# Side-chain substitutions in a minibinder against shikimate kinase

The starting design was a 63-residue minibinder modelled against shikimate kinase from Erysipelotrichaceae. All structures and effects here came from computer predictions, and none was measured.

Target: MKRKGIMICGLNGAGKSTLGKEIACRWNAEWIDNEQLYFSNEGEYGTFCSSQTAWHRLYARLDDRAQANTPFIYCCVNNEDDDLLSYLDGIVYLSIGKEDSQARIRERSKRQFGTRLAEDKALQEREEAFFESVRRKDTGKIERWVENLERQGVPVLRLDAMASIEANANQIERWIAMIKKNRVETQDIVC

Starting binder: MKFVYLFRDDGGEPTYIRVPAEDVKKYILPVFPDAEVDEDEFDPDNAISIDKLMDLIDFDDEV

Backbone model:
Amino acid sequence: MKRKGIMICGLNGAGKSTLGKEIACRWNAEWIDNEQLYFSNEGEYGTFCSSQTAWHRLYARLDDRAQANTPFIYCCVNNEDDDLLSYLDGIVYLSIGKEDSQARIRERSKRQFGTRLAEDKALQEREEAFFESVRRKDTGKIERWVENLERQGVPVLRLDAMASIEANANQIERWIAMIKKNRVETQDIVC
Amino acid sequence: MKFVYLFRDDGGEPTYIRVPAEDVKKYILPVFPDAEVDEDEFDPDNAISIDKLMDLIDFDDEV
């Protein structure tokens, strides 16, 4: 077992990155997201890789965390690879309704572009195409995957994305402490 | 060869990178059909933010 961290999953706009960074700060853990995997040097010019390479980088980083005995927080919309489960203490599902997800994505666009978004019609049209593409995603897929994990006995914590970051982070800490306490009773596991 | 230009806006001047269109076209072109350009045709107004690319990528569809 290589369990040294958690995954935070959920729809676009759920706030996975913000929550993940908060927990990583509290735990002095490595925060991992898919951008880091696709751009290994964080946006180094000309260094975008294939999804296959990104998955290889993910597992290399998770193996490094397991060997170093340091925790990690992995944020993604969804990653259904069964091999990932052996690295996780559990999974946090940050639940958000489709309309709230859309509202948050639109707000991110407003922050990114500022007044250009109001004044540039070509940009507005491009942003609307993006919002629609995200809206069309099968939002039930992640729910079905999480339900399947619960049936398998994988530790899952369901959180409301609309709750505060502090409240959600406090729930995560109580939950992981309970998981680790139970494992000490059956196996010596140090986090 | 065709390319897509990406950018990151981290509170300063945007950092632009280019990637072969072949590597990202299945995520980018269905939403942004005009993002594919020839090598010397950089236009910062057509660049796609990296955070949008990451939103369009879905690990459950790839190996």
């Amino acid at each position: 077992m290589k369990r040294k961290g958690i995954m935070i999953c959920g729809l676009n706009g759920a706030g996975k990155s913000t929550l993940g960074k908060e927990i990583a700060c509290r735990w002095n853990a490595e925060w991992i997201d898919n951008e880091q995997l696709y751009f290994s040097n964080e946006g180094e010019y000309g260094t975008f890789c294939s999804s296959q390479t990104a998955w290889h980088r993910l597992y290399a980083r998770l193996d490094d965390r397991a060997q170093a005995n340091t925790p990690f927080i992995y944020c993604c919309v969804n990653n259904e690879d069964d091999d990932l489960l052996s690295y996780l203490d559990g999974i946090v599902y940050l639940s958000i309704g489709k309309e709230d997800s859309q509202a948050r994505i639109r707000e991110r666009s407003k922050r990114q572009f500022g007044t250009r978004l109001a004044e540039d019609k070509a940009l507005q049209e491009r942003e609307e195409a993006f919002f629609e593409s995200v809206r069309r995603k099968d939002t039930g897929k992640i729910e079905r995957w999480v339900e399947n994990l619960e049936r398998q006995g994988v530790p899952v914590l369901r959180l409301d994305a609309m709750a505060s970051i502090e409240a959600n982070a406090n729930q995560i800490e109580r939950w992981i402490a309970m998981i680790k306490k139970n494992r000490v009773e059956t196996q010596d596991i140090v986090c | 060869m065709k390319f897509v230009y990406l950018f990151r806006d981290d509170g300063g001047e945007p950092t632009y990178i280019r990637v072969p269109a072949e590597d990202v076209k299945k995520y980018i072109l269905p939403v942004f059909p005009d993002a594919e350009v020839d090598e010397d045709e950089f236009d910062p107004d057509n660049a796609i933010s990296i955070d949008k690319l990451m939103d369009l990528i879905d690990f459950d569809d790839e190996v």

The binder's second helix lay across the target, with M54, I57 and F59 against target Y38, L56 on target F130, and D51 and D55 paired with target R108. Binder V19 and V24 covered target F48, while binder V31 and F32 met the helix bearing F130.

Each mutant was compared with the parent, meaning the best design up to then. Substitutions were carried forward only where stated.

## L to D at position 56, F to Y at position 59

Binder L56 had rested on target F130, and binder F59 among target N34, L37, Y38, A54, W55 and Y74. With these substitutions, the binder was predicted to bind far less tightly. No reliable pose emerged. A carboxylate against F130 was a plausible cost, though the tyrosine could also have contributed.

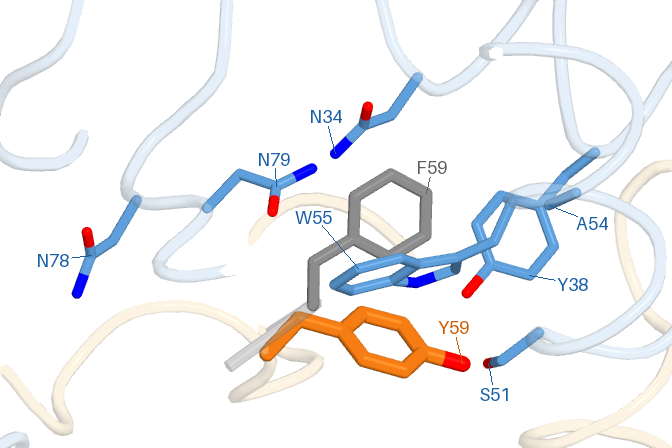
F to Y at position 59 on the parent's pose, with the old side chain gray, the new one orange and target residues, including N34, Y38 and W55, blue. Dashes in these pictures mark polar contacts in a single prediction; the description keeps to bonds found in a majority of the models.

## K to D at position 52, E to H at position 62

Binder K52 had a salt bridge to target E127, a hydrogen bond to Q112 and contact with F130, while binder E62 touched target S51. The pair left the modelled hold about as it was. D52 took over binder D51's salt bridge to target R108 but sat near the like-charged E127, and H62 met target W55. Gains and losses probably cancelled.

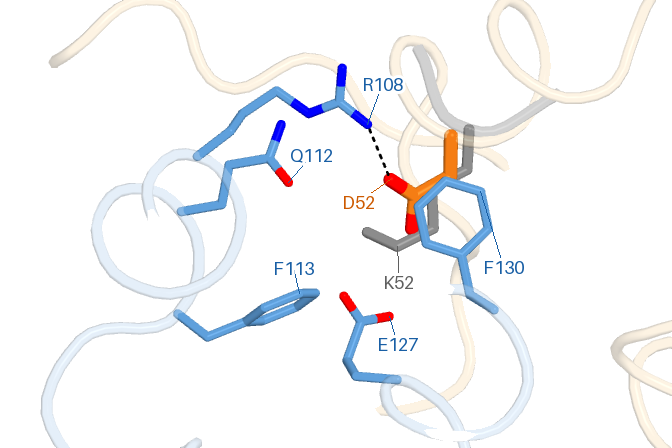
K to D at position 52, with target R108, E127 and F130.

## Y to W at position 16, F to W at position 59

Binder Y16 had only grazed target Y45, and binder F59 sat beside target Y38 and W55. The predicted effect was much weaker binding. The model could not place this mutant confidently, so crowding by either tryptophan remained a guess.

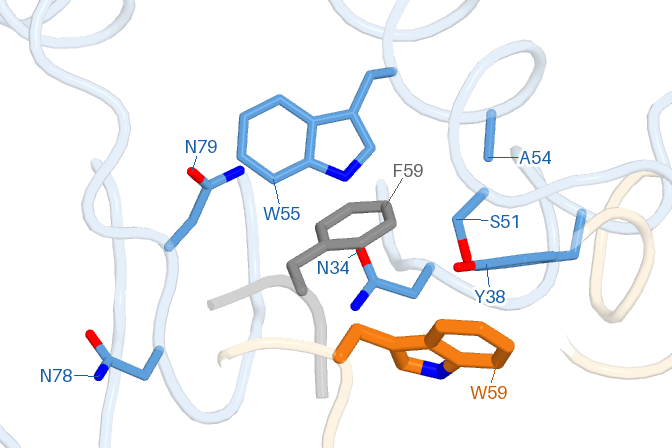
F to W at position 59 on the parent's pose, near target N34, Y38 and W55.

## K to Q at position 52, D to E at position 58

Binder K52 had contacted target Q112, E127 and F130, whereas binder D58 had no consistent partner. Predicted engagement improved, and this mutant became the parent. Q52 hydrogen-bonded to target E127 and stayed on F130, while E58 reached target V77, presumably thanks to its extra methylene. Binder S49 also gained a hydrogen bond to target Q112, although binder D51 lost its salt bridge to R108. Neither substitution could be credited alone.

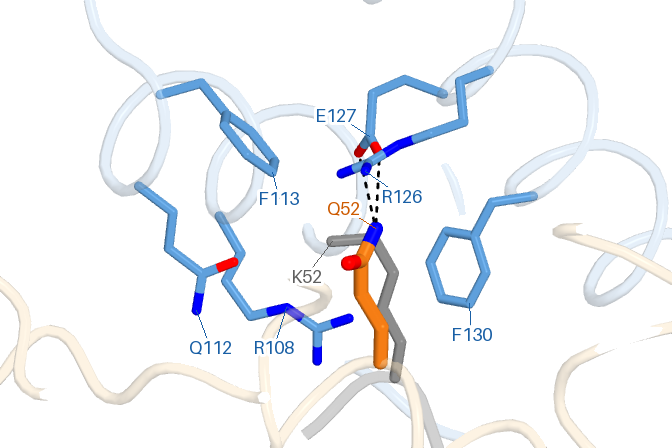
K to Q at position 52, with target Q112, E127 and F130.

## R to V at position 18, V to I at position 19

Binder R18 had brushed target Y45 and G46, and binder V19 lay on target F48. With both changed, the computed complex was far weaker. V18 made backbone hydrogen bonds to target G46 and F48, and I19 still touched F48, but binder V24 came off that ring. The larger isoleucine may have displaced it.

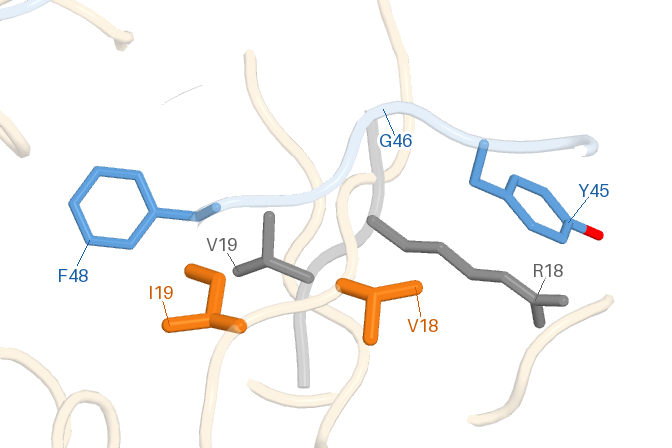
R to V at position 18 and V to I at position 19, with the parent laid onto the new pose beside target Y45, G46 and F48.

## D to S at position 51, I to L at position 57

Binder D51 had leaned on target R108 and hydrogen-bonded to Q112, close to the like-charged E35. Binder I57 touched target Y38 and F48. These substitutions disfavored binding in the prediction. L57 kept both aromatic partners, but S51 scarcely reached Q112, making the smaller, uncharged serine the likelier cause.

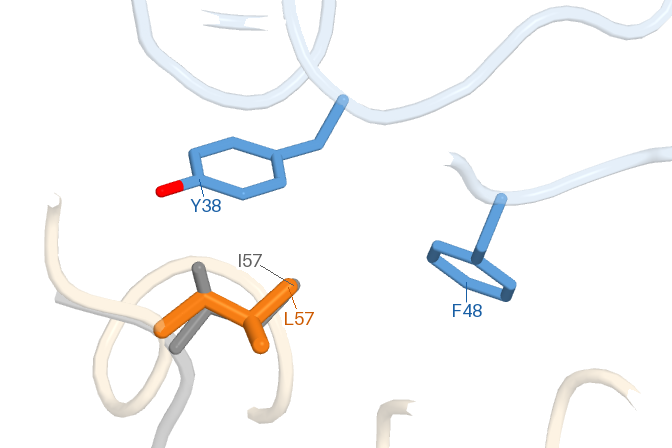
I to L at position 57, with target Y38 and F48.

## D to Y at position 51, E to T at position 58

Binder D51 had engaged target R108 and Q112, and binder E58 target V77. This mutant was predicted to bind much less tightly, and had no dependable pose. As with serine, removing the acid beside R108 may have mattered, as may the shorter reach at 58.

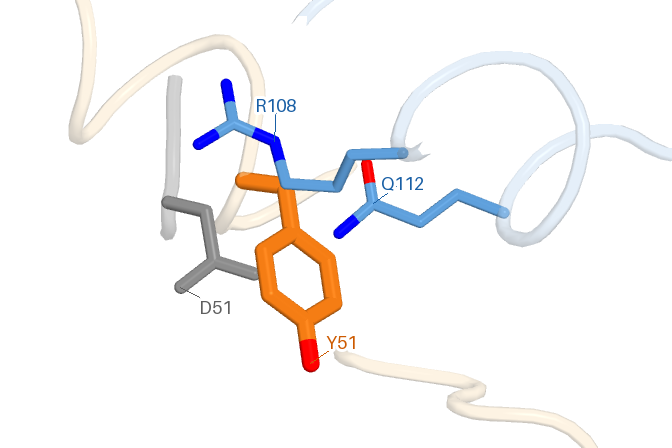
D to Y at position 51 on the parent's pose, near target R108 and Q112.

## F to L at position 32, L to I at position 56

Binder F32 had covered target R126 and F130, with binder L56 also on F130. The substitutions left the predicted hold far looser. I56 still met F130, but L32 had no stable contact, and binder V31 lost target S133. Leucine probably could not replace the ring's broad surface.

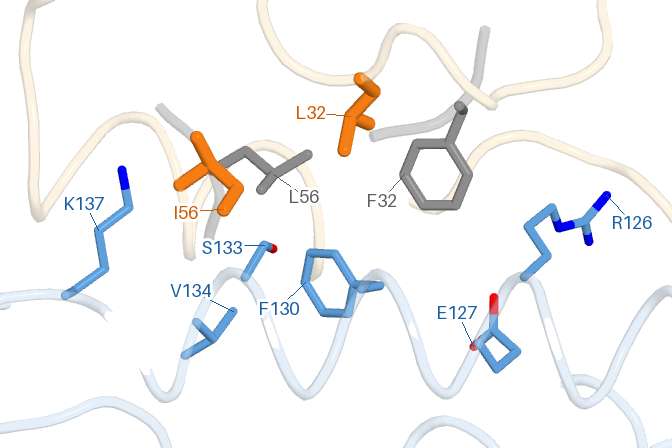
F to L at position 32 and L to I at position 56, with target R126, F130 and S133.

## D to L at position 23, Q to I at position 52

Binder D23 had touched target F48, and binder Q52 target E127 and F130. The expected effect was much weaker binding. L23 added contact with target Y38, but I52 could not hydrogen-bond to E127. Binder V31 and F32 left F130 and V24 left F48, suggesting that the added hydrophobic groups disturbed existing packing.

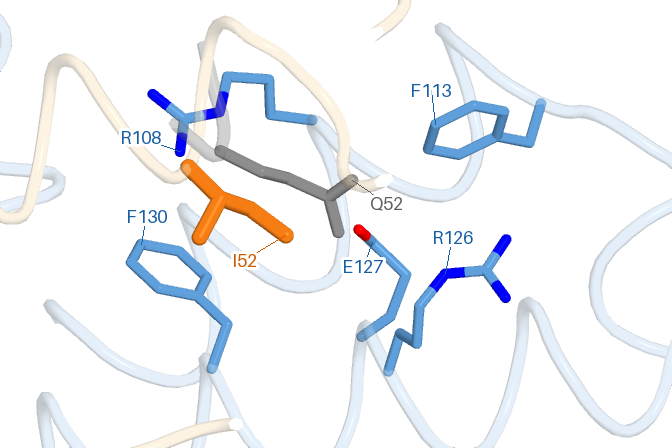
Q to I at position 52, with target E127 and F130.

## F to M at position 3, N to E at position 46

Binder F3 had lain on target Y45, and binder N46 made a backbone hydrogen bond to target R126. Modelled engagement fell sharply, leaving no trustworthy pose. Since glutamate could in principle keep a backbone bond, losing the ring at 3 was a reasonable but unproven explanation.

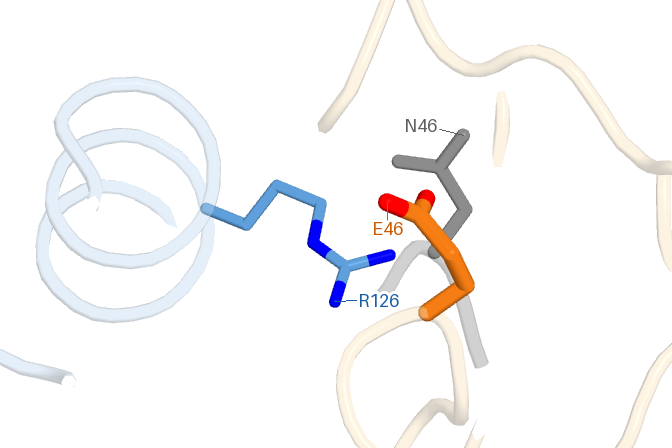
N to E at position 46, with target R126.

## V to N at position 24, E to L at position 39

Binder V24 had sat on target F48, while binder E39 had no lasting contact. Once both were replaced, the predicted complex was much weaker and its arrangement uncertain. A polar amide may have suited the face of F48 poorly.

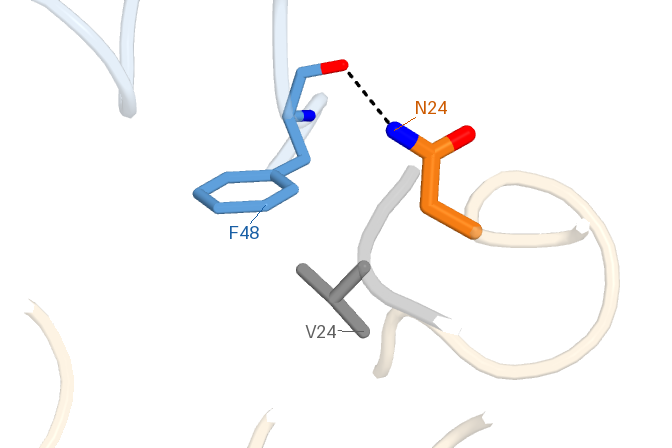
V to N at position 24, with target F48.

## F to Q at position 32, E to Q at position 58

Binder F32 had spanned target R126 and F130, and binder E58 met target V77. The pair strongly disfavored binding in the model. Q32 kept R126 but lost F130, and Q58 only skimmed target N34 and V77. As with leucine at 32, the missing ring was a likely contributor.

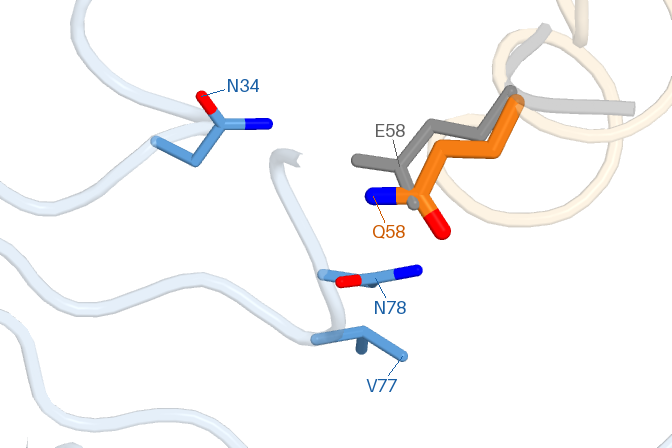
E to Q at position 58, with the parent laid onto the new pose beside target N34, V77 and N78.

## E to W at position 58, D to H at position 61

Binder E58 had touched target V77, and binder D61 hydrogen-bonded to target Y38. The mutant was predicted to bind far less tightly. Without a credible pose, the bulk at 58 could not be separated from the loss of either acid.

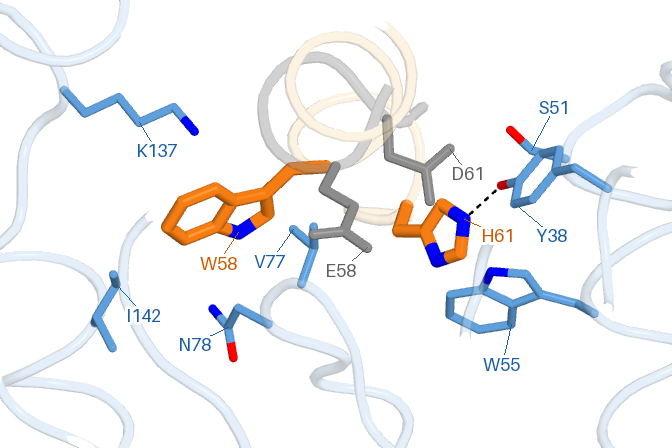
E to W at position 58 and D to H at position 61, with target Y38, W55 and V77.

## F to V at position 3, L to Y at position 6

Binder F3 had rested on target Y45, whereas binder L6 had no regular partner in this parent. These changes left the computed hold much looser, with no settled pose. The ring at 3 was again missing, though tyrosine might also have upset the binder's first strand.

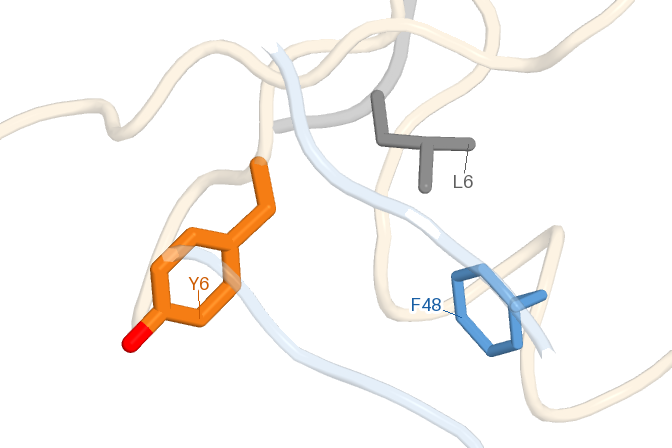
L to Y at position 6 on the parent's pose, near target F48.

## D to M at position 9, S to L at position 49

Binder D9 had grazed target Q112, and binder S49 hydrogen-bonded to it. The predicted effect was far weaker binding. No convincing pose was found, and the contacts did not reveal which larger side chain was responsible.

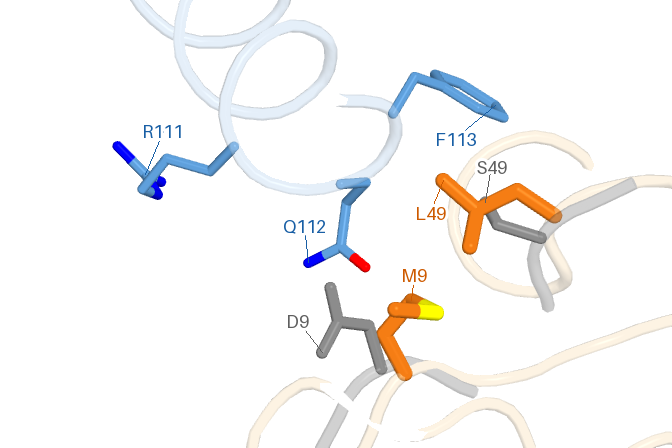
D to M at position 9 and S to L at position 49, with target R111, Q112 and F113.

## S to P at position 49, F to N at position 59

Binder S49 had hydrogen-bonded to target Q112, and in this parent binder F59 lay against target K137. Predicted engagement rose, and the mutant became the parent. P49 nestled against target Q112 and F113, perhaps also stiffening the loop before the second helix. N59 hydrogen-bonded to target N12 and made a backbone hydrogen bond to K137. Binder D51 regained its salt bridge to target R108, and binder E58 bonded to the backbone of target V77. Compact side chains apparently suited both sites, though their shares were unresolved.

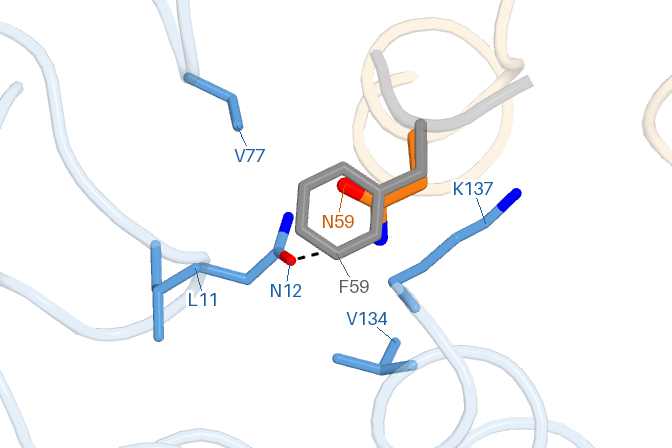
F to N at position 59, with target N12, V77 and K137.

## D to K at position 45, I to V at position 48

Binder D45 had touched target R116 and made a backbone hydrogen bond to it, while binder I48 brushed target R126. The modelled complex was weaker, so the parent stayed. Both new residues kept those contacts, but binder D23 lost target F48 and binder V31 lost target S133. Repulsion between K45 and R116 was possible, though the contacts did not establish it.

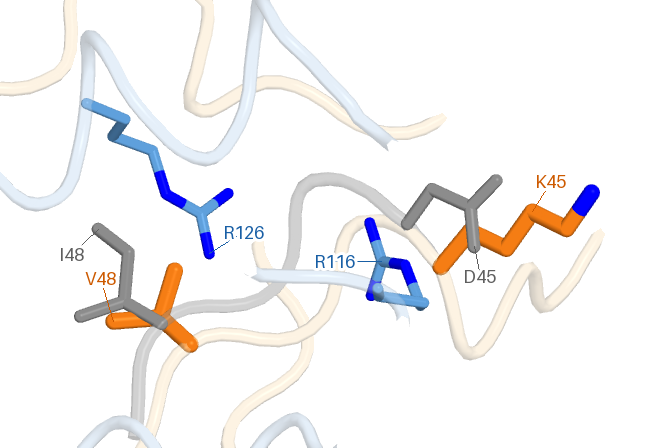
D to K at position 45 and I to V at position 48, with target R116 and R126.

## The resulting design and the target's preferences

The best design carried S to P at position 49, K to Q at 52, D to E at 58 and F to N at 59. It had a confidently modelled interface and was predicted to bind far better than the start.

Final binder: MKFVYLFRDDGGEPTYIRVPAEDVKKYILPVFPDAEVDEDEFDPDNAIPIDQLMDLIENDDEV

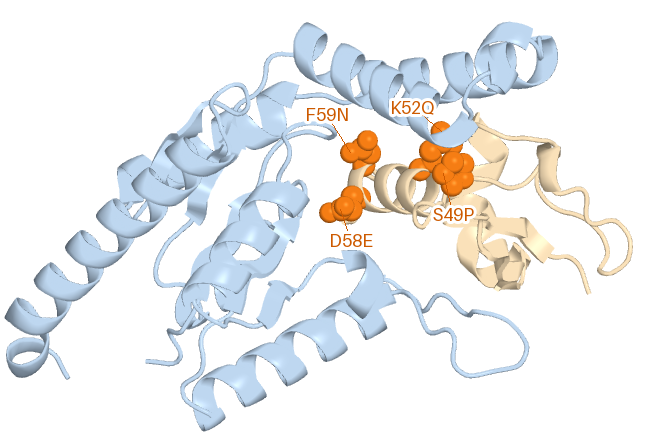
The final complex, with the target pale blue, the binder pale orange and the substituted side chains as orange spheres.

Because substitutions came in pairs, each preference was an inference. The predictions favored nonpolar cover for the target's aromatic residues: binder V19, V24, I50, L53 and I57 around F48, binder V31, F32 and L56 on F130, binder F3 on Y45, and binder P49 on F113. Around these, they favored acids at binder 51 and 55 for target R108, glutamine at 52 for target E127, glutamate at 58 for target N34 and V77, and asparagine at 59 for target N12 and K137.

The changes to avoid, going by the same predictions, were removing the rings at binder 3 or 32, putting polar groups at 24 or 56, dropping the acids at 51 or 58, enlarging 59, and placing a positive charge at 45. Swapping polar interface residues for larger hydrophobic ones repeatedly accompanied much weaker predicted binding.